Our starting design is a nanobody modelled against a BEN domain-containing protein from the hard ticks, Ixodidae. It sits with its CDR2 alongside a strand near the beginning of the target chain, while the tip of that loop and the other CDRs reach the neighbouring helices.

The target, possibly one domain of a larger protein: MQVHLGSDIHIPADKWQRLIDEPKDTLFVRKAAKAIWGLQNLYNRSITGTACRRYLYKGGGPGTSVKKALTPTKLQALKSAFEQHLEKYPSKVQNTKRRSNVNRYLADMLKVLKR

The starting nanobody: QVQLVESGGGLVQAGGSLRLSCAASGRTSSIKLMGWFRQAQGKEREFVATIVRRGGISYYTNSVKGRFTISRDDATNTVYLQMNSLKPEDTAIYYCAARNTTSVAKVSKAEGYLYWGQGTQVTVSS

Residues are numbered sequentially along each chain, not by an antibody scheme. All the structures and changes in binding come from computation, not from measurement.

The binder's Ser58 and Tyr60 pair, backbone to backbone, with the target's His4 and Gln2. Beside them, binder Ile57 and Tyr59 cover a largely hydrophobic patch, and farther along, binder Lys32 forms a salt bridge with target Glu87. Each step makes replacements in the current lead, the best nanobody so far.

We begin with threonine 102 to arginine and valine 107 to methionine, both in CDR3. Thr102 grazes the target's Gln84 and Glu87, and Val107 rests on its Met1. The pair is predicted to weaken binding. No reliable bound arrangement emerges, so we cannot tell which longer side chain is responsible.

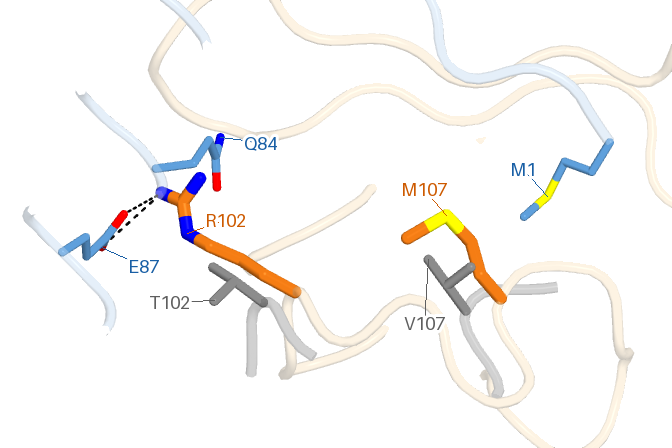
Threonine 102 to arginine and valine 107 to methionine near target Met1, Gln84 and Glu87, with old side chains gray, new ones orange and target residues blue. Here and below, any dashes link polar atoms that lie close in one sampled model; only those that persist from model to model count as bonds in the text.

Next come serine 58 to glycine and tyrosine 59 to asparagine, in CDR2. Ser58 hydrogen-bonds to target His4, while Tyr59 lies against target Met1, Val3 and Trp16 and hydrogen-bonds to that tryptophan. Predicted binding weakens, and the nanobody's placement becomes uncertain. Losing the aromatic ring or loosening the paired backbone could each explain it.

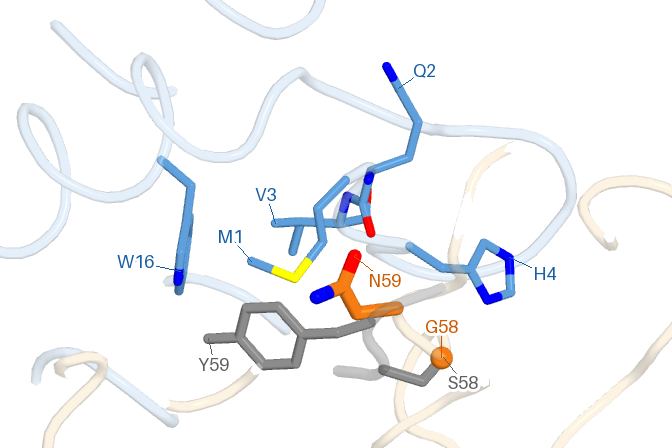
Serine 58 to glycine and tyrosine 59 to asparagine, overlaid on the earlier pose by target Met1, Val3, His4 and Trp16.

Now take glycine 55 to asparagine with valine 107 to phenylalanine. Gly55, in CDR2, hydrogen-bonds through its backbone to target Ser80, and Val107 touches target Met1. This step is predicted to weaken binding sharply. There is no dependable structure to inspect, but either enlargement could crowd the interface.

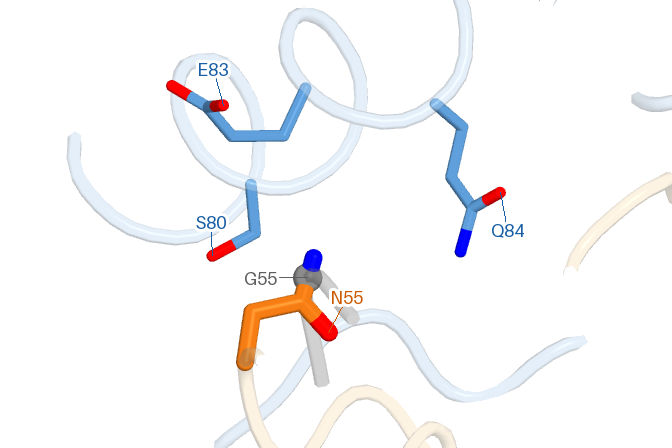
Glycine 55 to asparagine beside target Ser80, Glu83 and Gln84.

Threonine 102 to asparagine alters only the residue skimming target Gln84 and Glu87. Predicted binding is essentially unchanged, so we keep the starting design. Asn102 hydrogen-bonds to both, while binder Val52 loses its contact with Gln84. The new bonds may do little more than replace bonds to water.

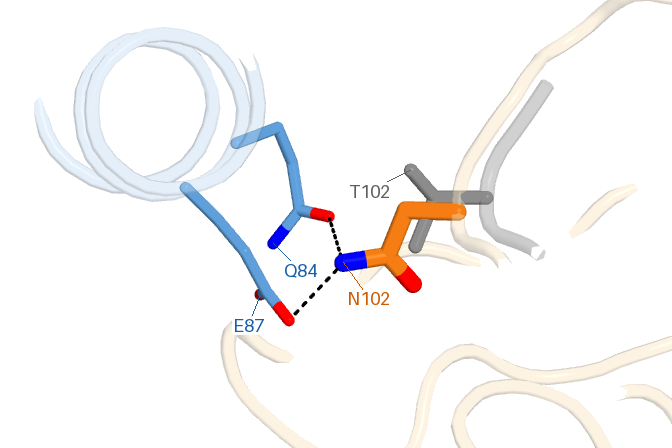
Threonine 102 to asparagine with target Gln84 and Glu87.

What about tyrosine 59 to valine, at the ring covering target Met1, Val3 and Trp16? This replacement is predicted to weaken binding, and it leaves the complex poorly defined. Valine is hydrophobic, but it probably cannot span the same patch, and it has no hydroxyl to offer Trp16.

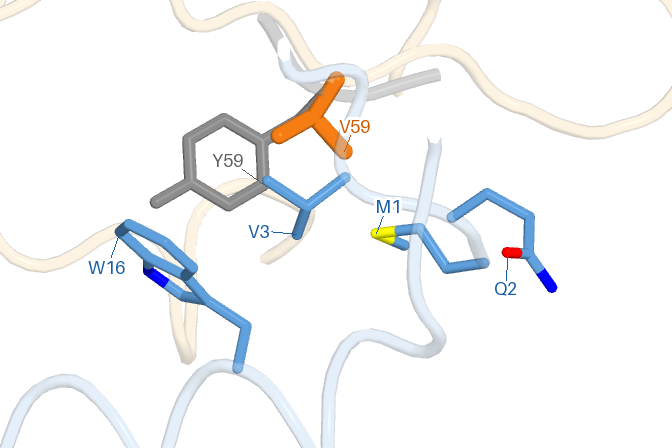
Tyrosine 59 to valine among target Met1, Gln2, Val3 and Trp16.

Isoleucine 57 to aspartate changes a CDR2 side chain nestled among target Leu5, Ser80, Ala81 and Gln84. The predicted loss of binding is large, with no convincing fit. A likely reason is that aspartate gives up hydrophobic contact and brings a charge that is costly to bury.

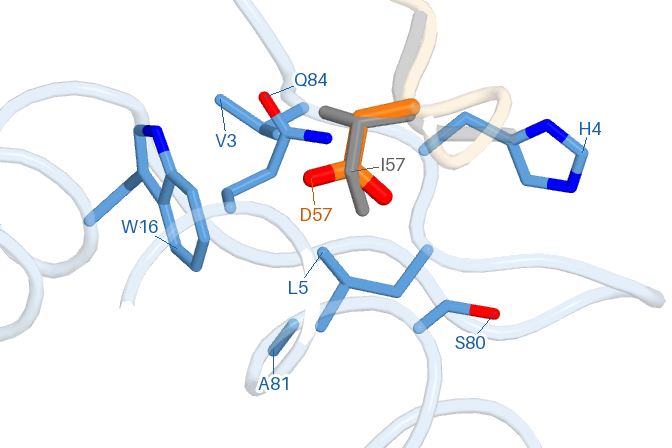
Isoleucine 57 to aspartate, overlaid on the earlier pose near target Leu5, Trp16, Ser80, Ala81 and Gln84.

The following step combines arginine 54 to glycine with serine 108 to phenylalanine. Arg54, in CDR2, makes a backbone hydrogen bond to target Gln84 and lies near the similarly charged target Arg99. Ser108, in CDR3, just brushes target Met1. Together they are predicted to weaken binding. Without a trustworthy pose, the cause stays open.

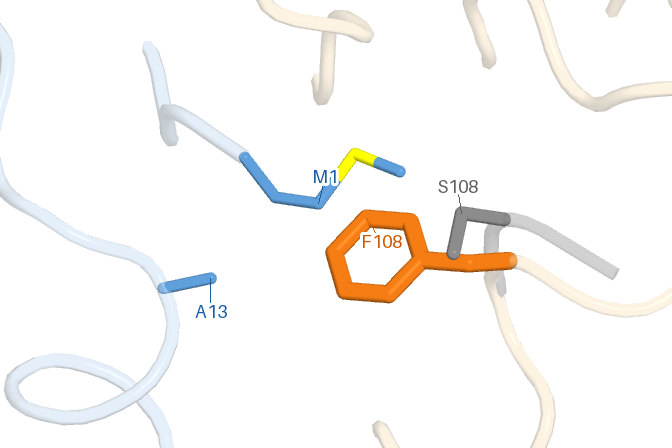
Serine 108 to phenylalanine near target Met1 and Ala13.

Then we have valine 52 to threonine and arginine 54 to valine. Val52, also in CDR2, leans on target Gln84, the residue that Arg54's backbone engages. This pair is predicted to strengthen binding, and the variant becomes the current lead. Thr52 keeps the contact and adds a hydrogen bond to Gln84, while Val54 retains the backbone bond and meets target Glu83. Some contacts fade elsewhere, including binder Phe47 with target Met1. The new hydroxyl may help, as may removing a positive charge near target Arg99, but this step cannot separate them.

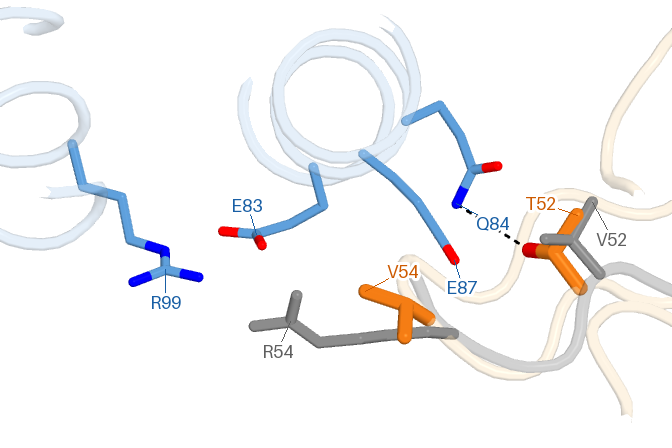
Valine 52 to threonine and arginine 54 to valine with target Glu83, Gln84, Glu87 and Arg99.

On that background comes threonine 102 to isoleucine, where the threonine still only grazes target Gln84 and Glu87. Predicted binding strengthens, and we carry Ile102 forward. Its own contacts remain slight and do not explain the gain. Elsewhere, binder Val54 reaches Glu87 and the backbone of binder Ala105 bonds to target Gln17, while binder Gly55 loses its bond to target Ser80 and binder Ile57 its contact with Gln84. Perhaps the loops settle differently.

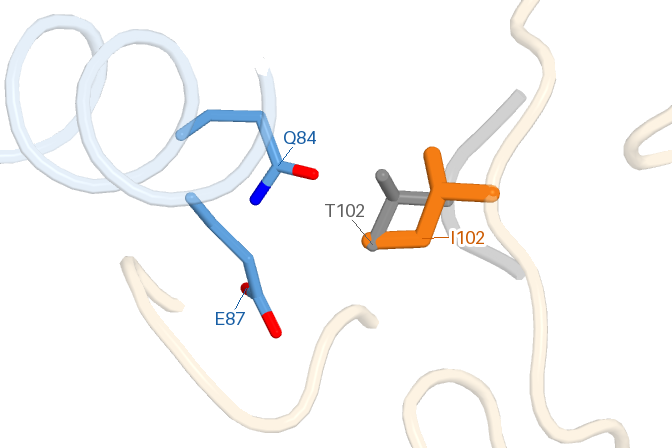
Threonine 102 to isoleucine beside target Gln84 and Glu87.

Valine 54 to arginine restores the original residue where valine now touches target Glu83 and Glu87. Binding is predicted to stay about level, so the current lead keeps valine. Arg54 bonds through its backbone to target Gln84 and forms a salt bridge with Glu87, but again approaches target Arg99, so attraction and repulsion may cancel. This hints that Thr52 mattered more in the earlier pair, although the background has changed.

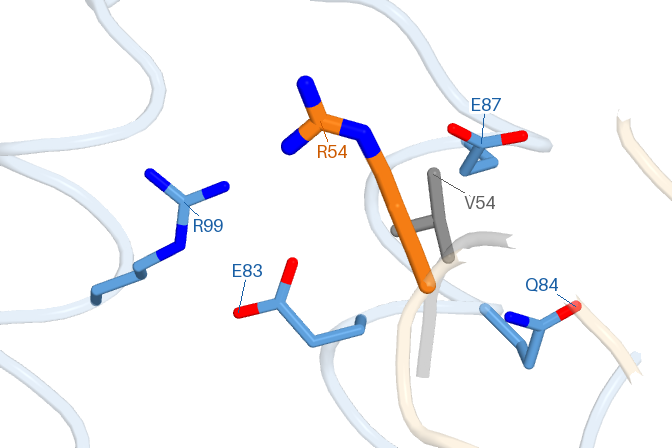
Valine 54 to arginine with target Glu83, Gln84, Glu87 and Arg99.

In CDR3, alanine 105 to arginine changes the residue whose backbone bonds to target Gln17. The replacement is predicted to strengthen binding and joins the current lead. Arg105 lies along Gln17 and forms a salt bridge with target Asp21, and the bond from binder Gly55 to target Ser80 returns. Arginine's length and charge probably let it use an acidic partner beyond alanine's reach.

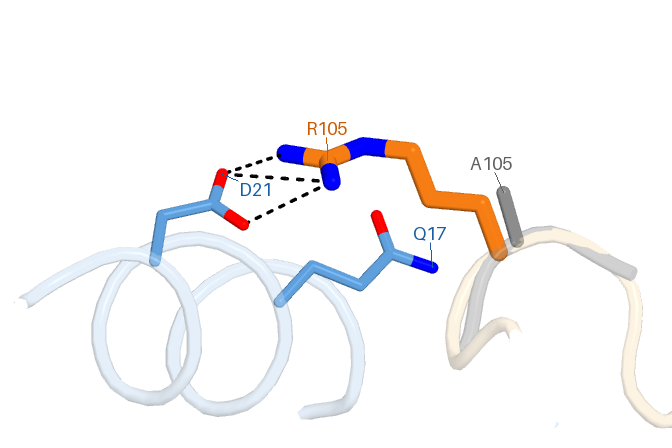
Alanine 105 to arginine with target Gln17 and Asp21.

Consider serine 58 to proline, at the residue whose backbone pairs with target His4. Predicted binding falls steeply, and no clear bound arrangement remains. Proline lacks an amide hydrogen and restricts the backbone, so it probably disrupts the strand pairing.

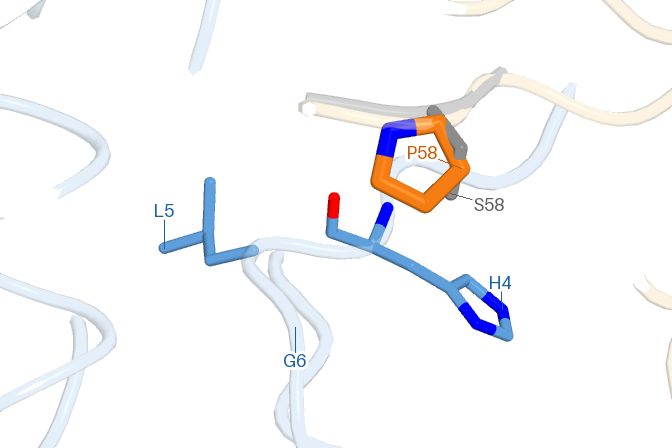
Serine 58 to proline, overlaid on the earlier pose beside target His4, Leu5 and Gly6.

Tyrosine 59 to leucine arrives with serine 108 to glycine. The tyrosine covers target Met1, Val3 and Trp16, whereas the serine hardly reaches Met1. This step is predicted to weaken binding. Leu59 still touches Met1 and Val3 but loses both packing and hydrogen bonding with Trp16, and Gly108 makes no lasting contact. Binder Val54 and Gly55 also lose their backbone bonds to the target, though CDR3 gains contacts with target Gln17 and Ile20. Losing Trp16 is a plausible cause, consistent with the earlier valine at position 59.

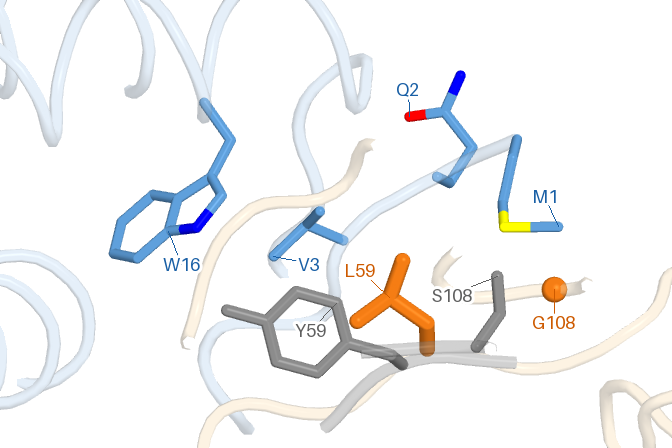
Tyrosine 59 to leucine and serine 108 to glycine near target Met1, Gln2, Val3 and Trp16.

Next is glycine 55 to glutamate, where the backbone bonds to target Ser80. Binding is predicted to become much weaker, and the nanobody cannot be placed reliably. The turn may need glycine's small size or flexibility, which would also fit the variant with asparagine here. The target's nearby Glu83 and Glu87 could add repulsion.

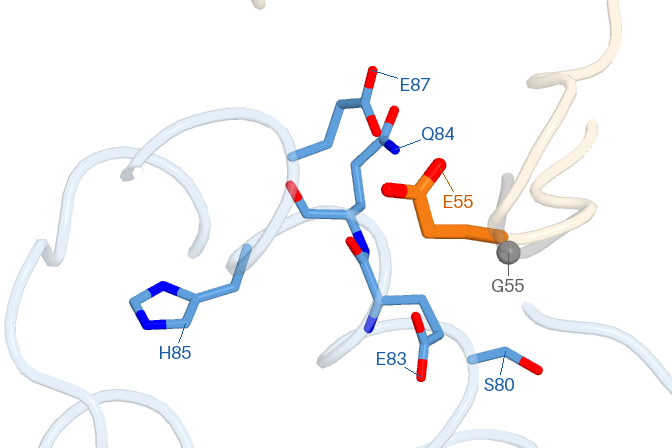
Glycine 55 to glutamate, overlaid on the earlier pose by target Ser80, Glu83, Gln84 and Glu87.

Tyrosine 59 to histidine and valine 107 to threonine both alter residues resting on target Met1, with the tyrosine also engaging target Val3 and Trp16. The combination is predicted to weaken binding severely. Its geometry is uncertain, but a smaller, more polar ring and a new hydroxyl may both suit this hydrophobic surface poorly.

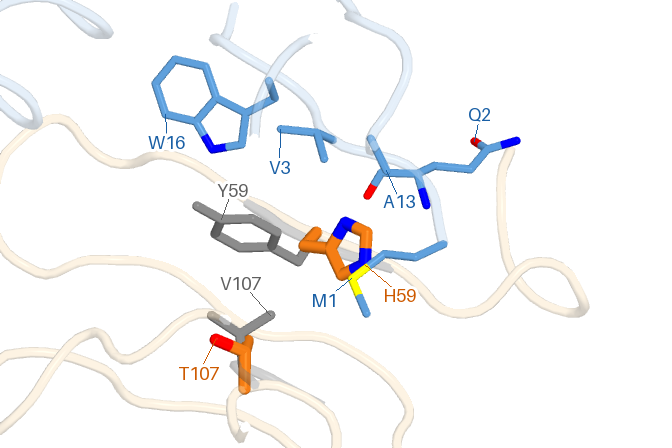
Tyrosine 59 to histidine and valine 107 to threonine, overlaid on the earlier pose near target Met1, Val3 and Trp16.

Now we pair glycine 56 to tyrosine with isoleucine 102 to valine. Gly56, in CDR2, brushes target His4, and Ile102 skims target Gln84 and Glu87. The prediction is weaker binding. Tyr56 scarcely engages His4, Val102 meets target Lys88, and binder Gly55 loses its bond to target Ser80. The tyrosine may disturb the turn, or valine may give up isoleucine's advantage.

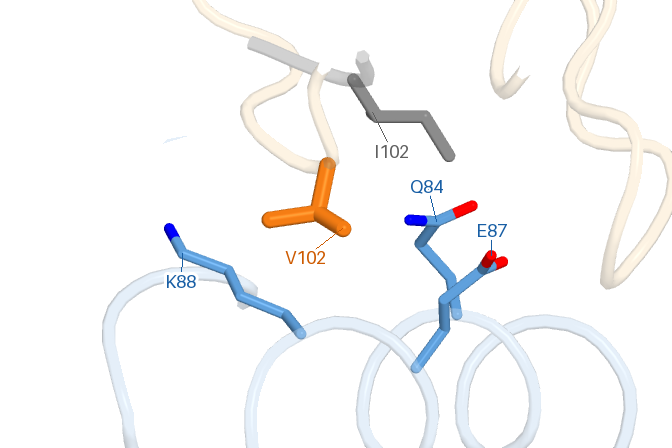
Isoleucine 102 to valine with target Gln84, Glu87 and Lys88.

Serine 58 to methionine comes with serine 103 to aspartate. Ser58 pairs with the backbone of target His4, while Ser103, in CDR3, has no consistent partner on the target. These replacements are predicted to strengthen binding, and both are kept. Met58 preserves the pairing and lays its side chain against His4, and binder Val54 regains contact with target Glu87. The added packing is a plausible explanation, though Asp103, still without a steady contact, could contribute indirectly.

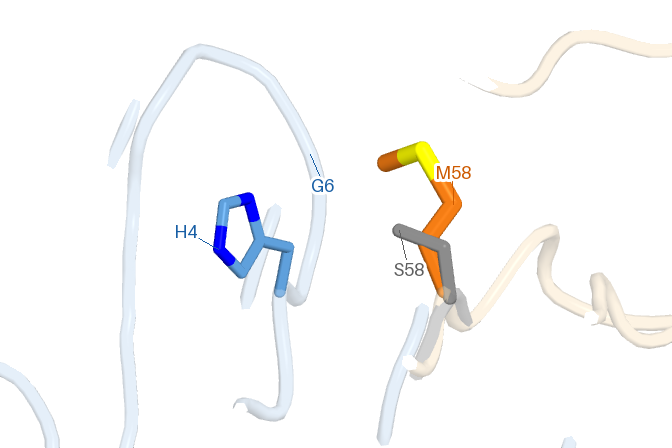
Serine 58 to methionine beside target His4 and Gly6.

That gives us the best design overall: QVQLVESGGGLVQAGGSLRLSCAASGRTSSIKLMGWFRQAQGKEREFVATITRVGGIMYYTNSVKGRFTISRDDATNTVYLQMNSLKPEDTAIYYCAARNTIDVRKVSKAEGYLYWGQGTQVTVSS

It carries valine 52 to threonine, arginine 54 to valine, serine 58 to methionine, threonine 102 to isoleucine, serine 103 to aspartate and alanine 105 to arginine. Its interface is modelled with confidence, and it is predicted to bind far more strongly than the starting design.

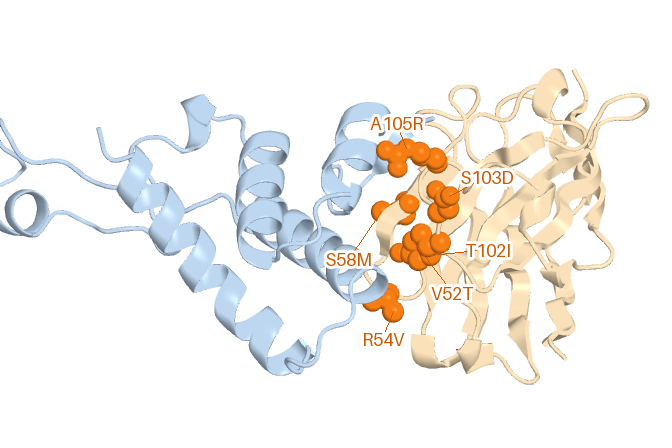
The whole final complex, with the target pale blue, the binder pale orange and side chains that differ from the start as orange spheres.

So what does this target want from a binder? The predictions favor a backbone at positions 58 and 60 that pairs with target His4 and Gln2, with room for methionine at 58. Around that pairing they favor hydrophobic isoleucine at 57, tyrosine at 59 reaching target Trp16, and glycine at 55 beside target Ser80.

Along the helices, they favor arginine at 105 facing target Asp21 and, for less obvious reasons, isoleucine at 102. Threonine at 52 may help near target Gln84, while position 54 accepts valine or arginine. The binder's Lys32, Val104 and Val107 supply a salt bridge and further packing, though none is tested alone.

The predictions argue against proline in the paired strand, an acidic side chain at 55 or 57, and smaller substitutes for Tyr59. They also caution that new hydrogen bonds at the edge of the interface need not strengthen binding.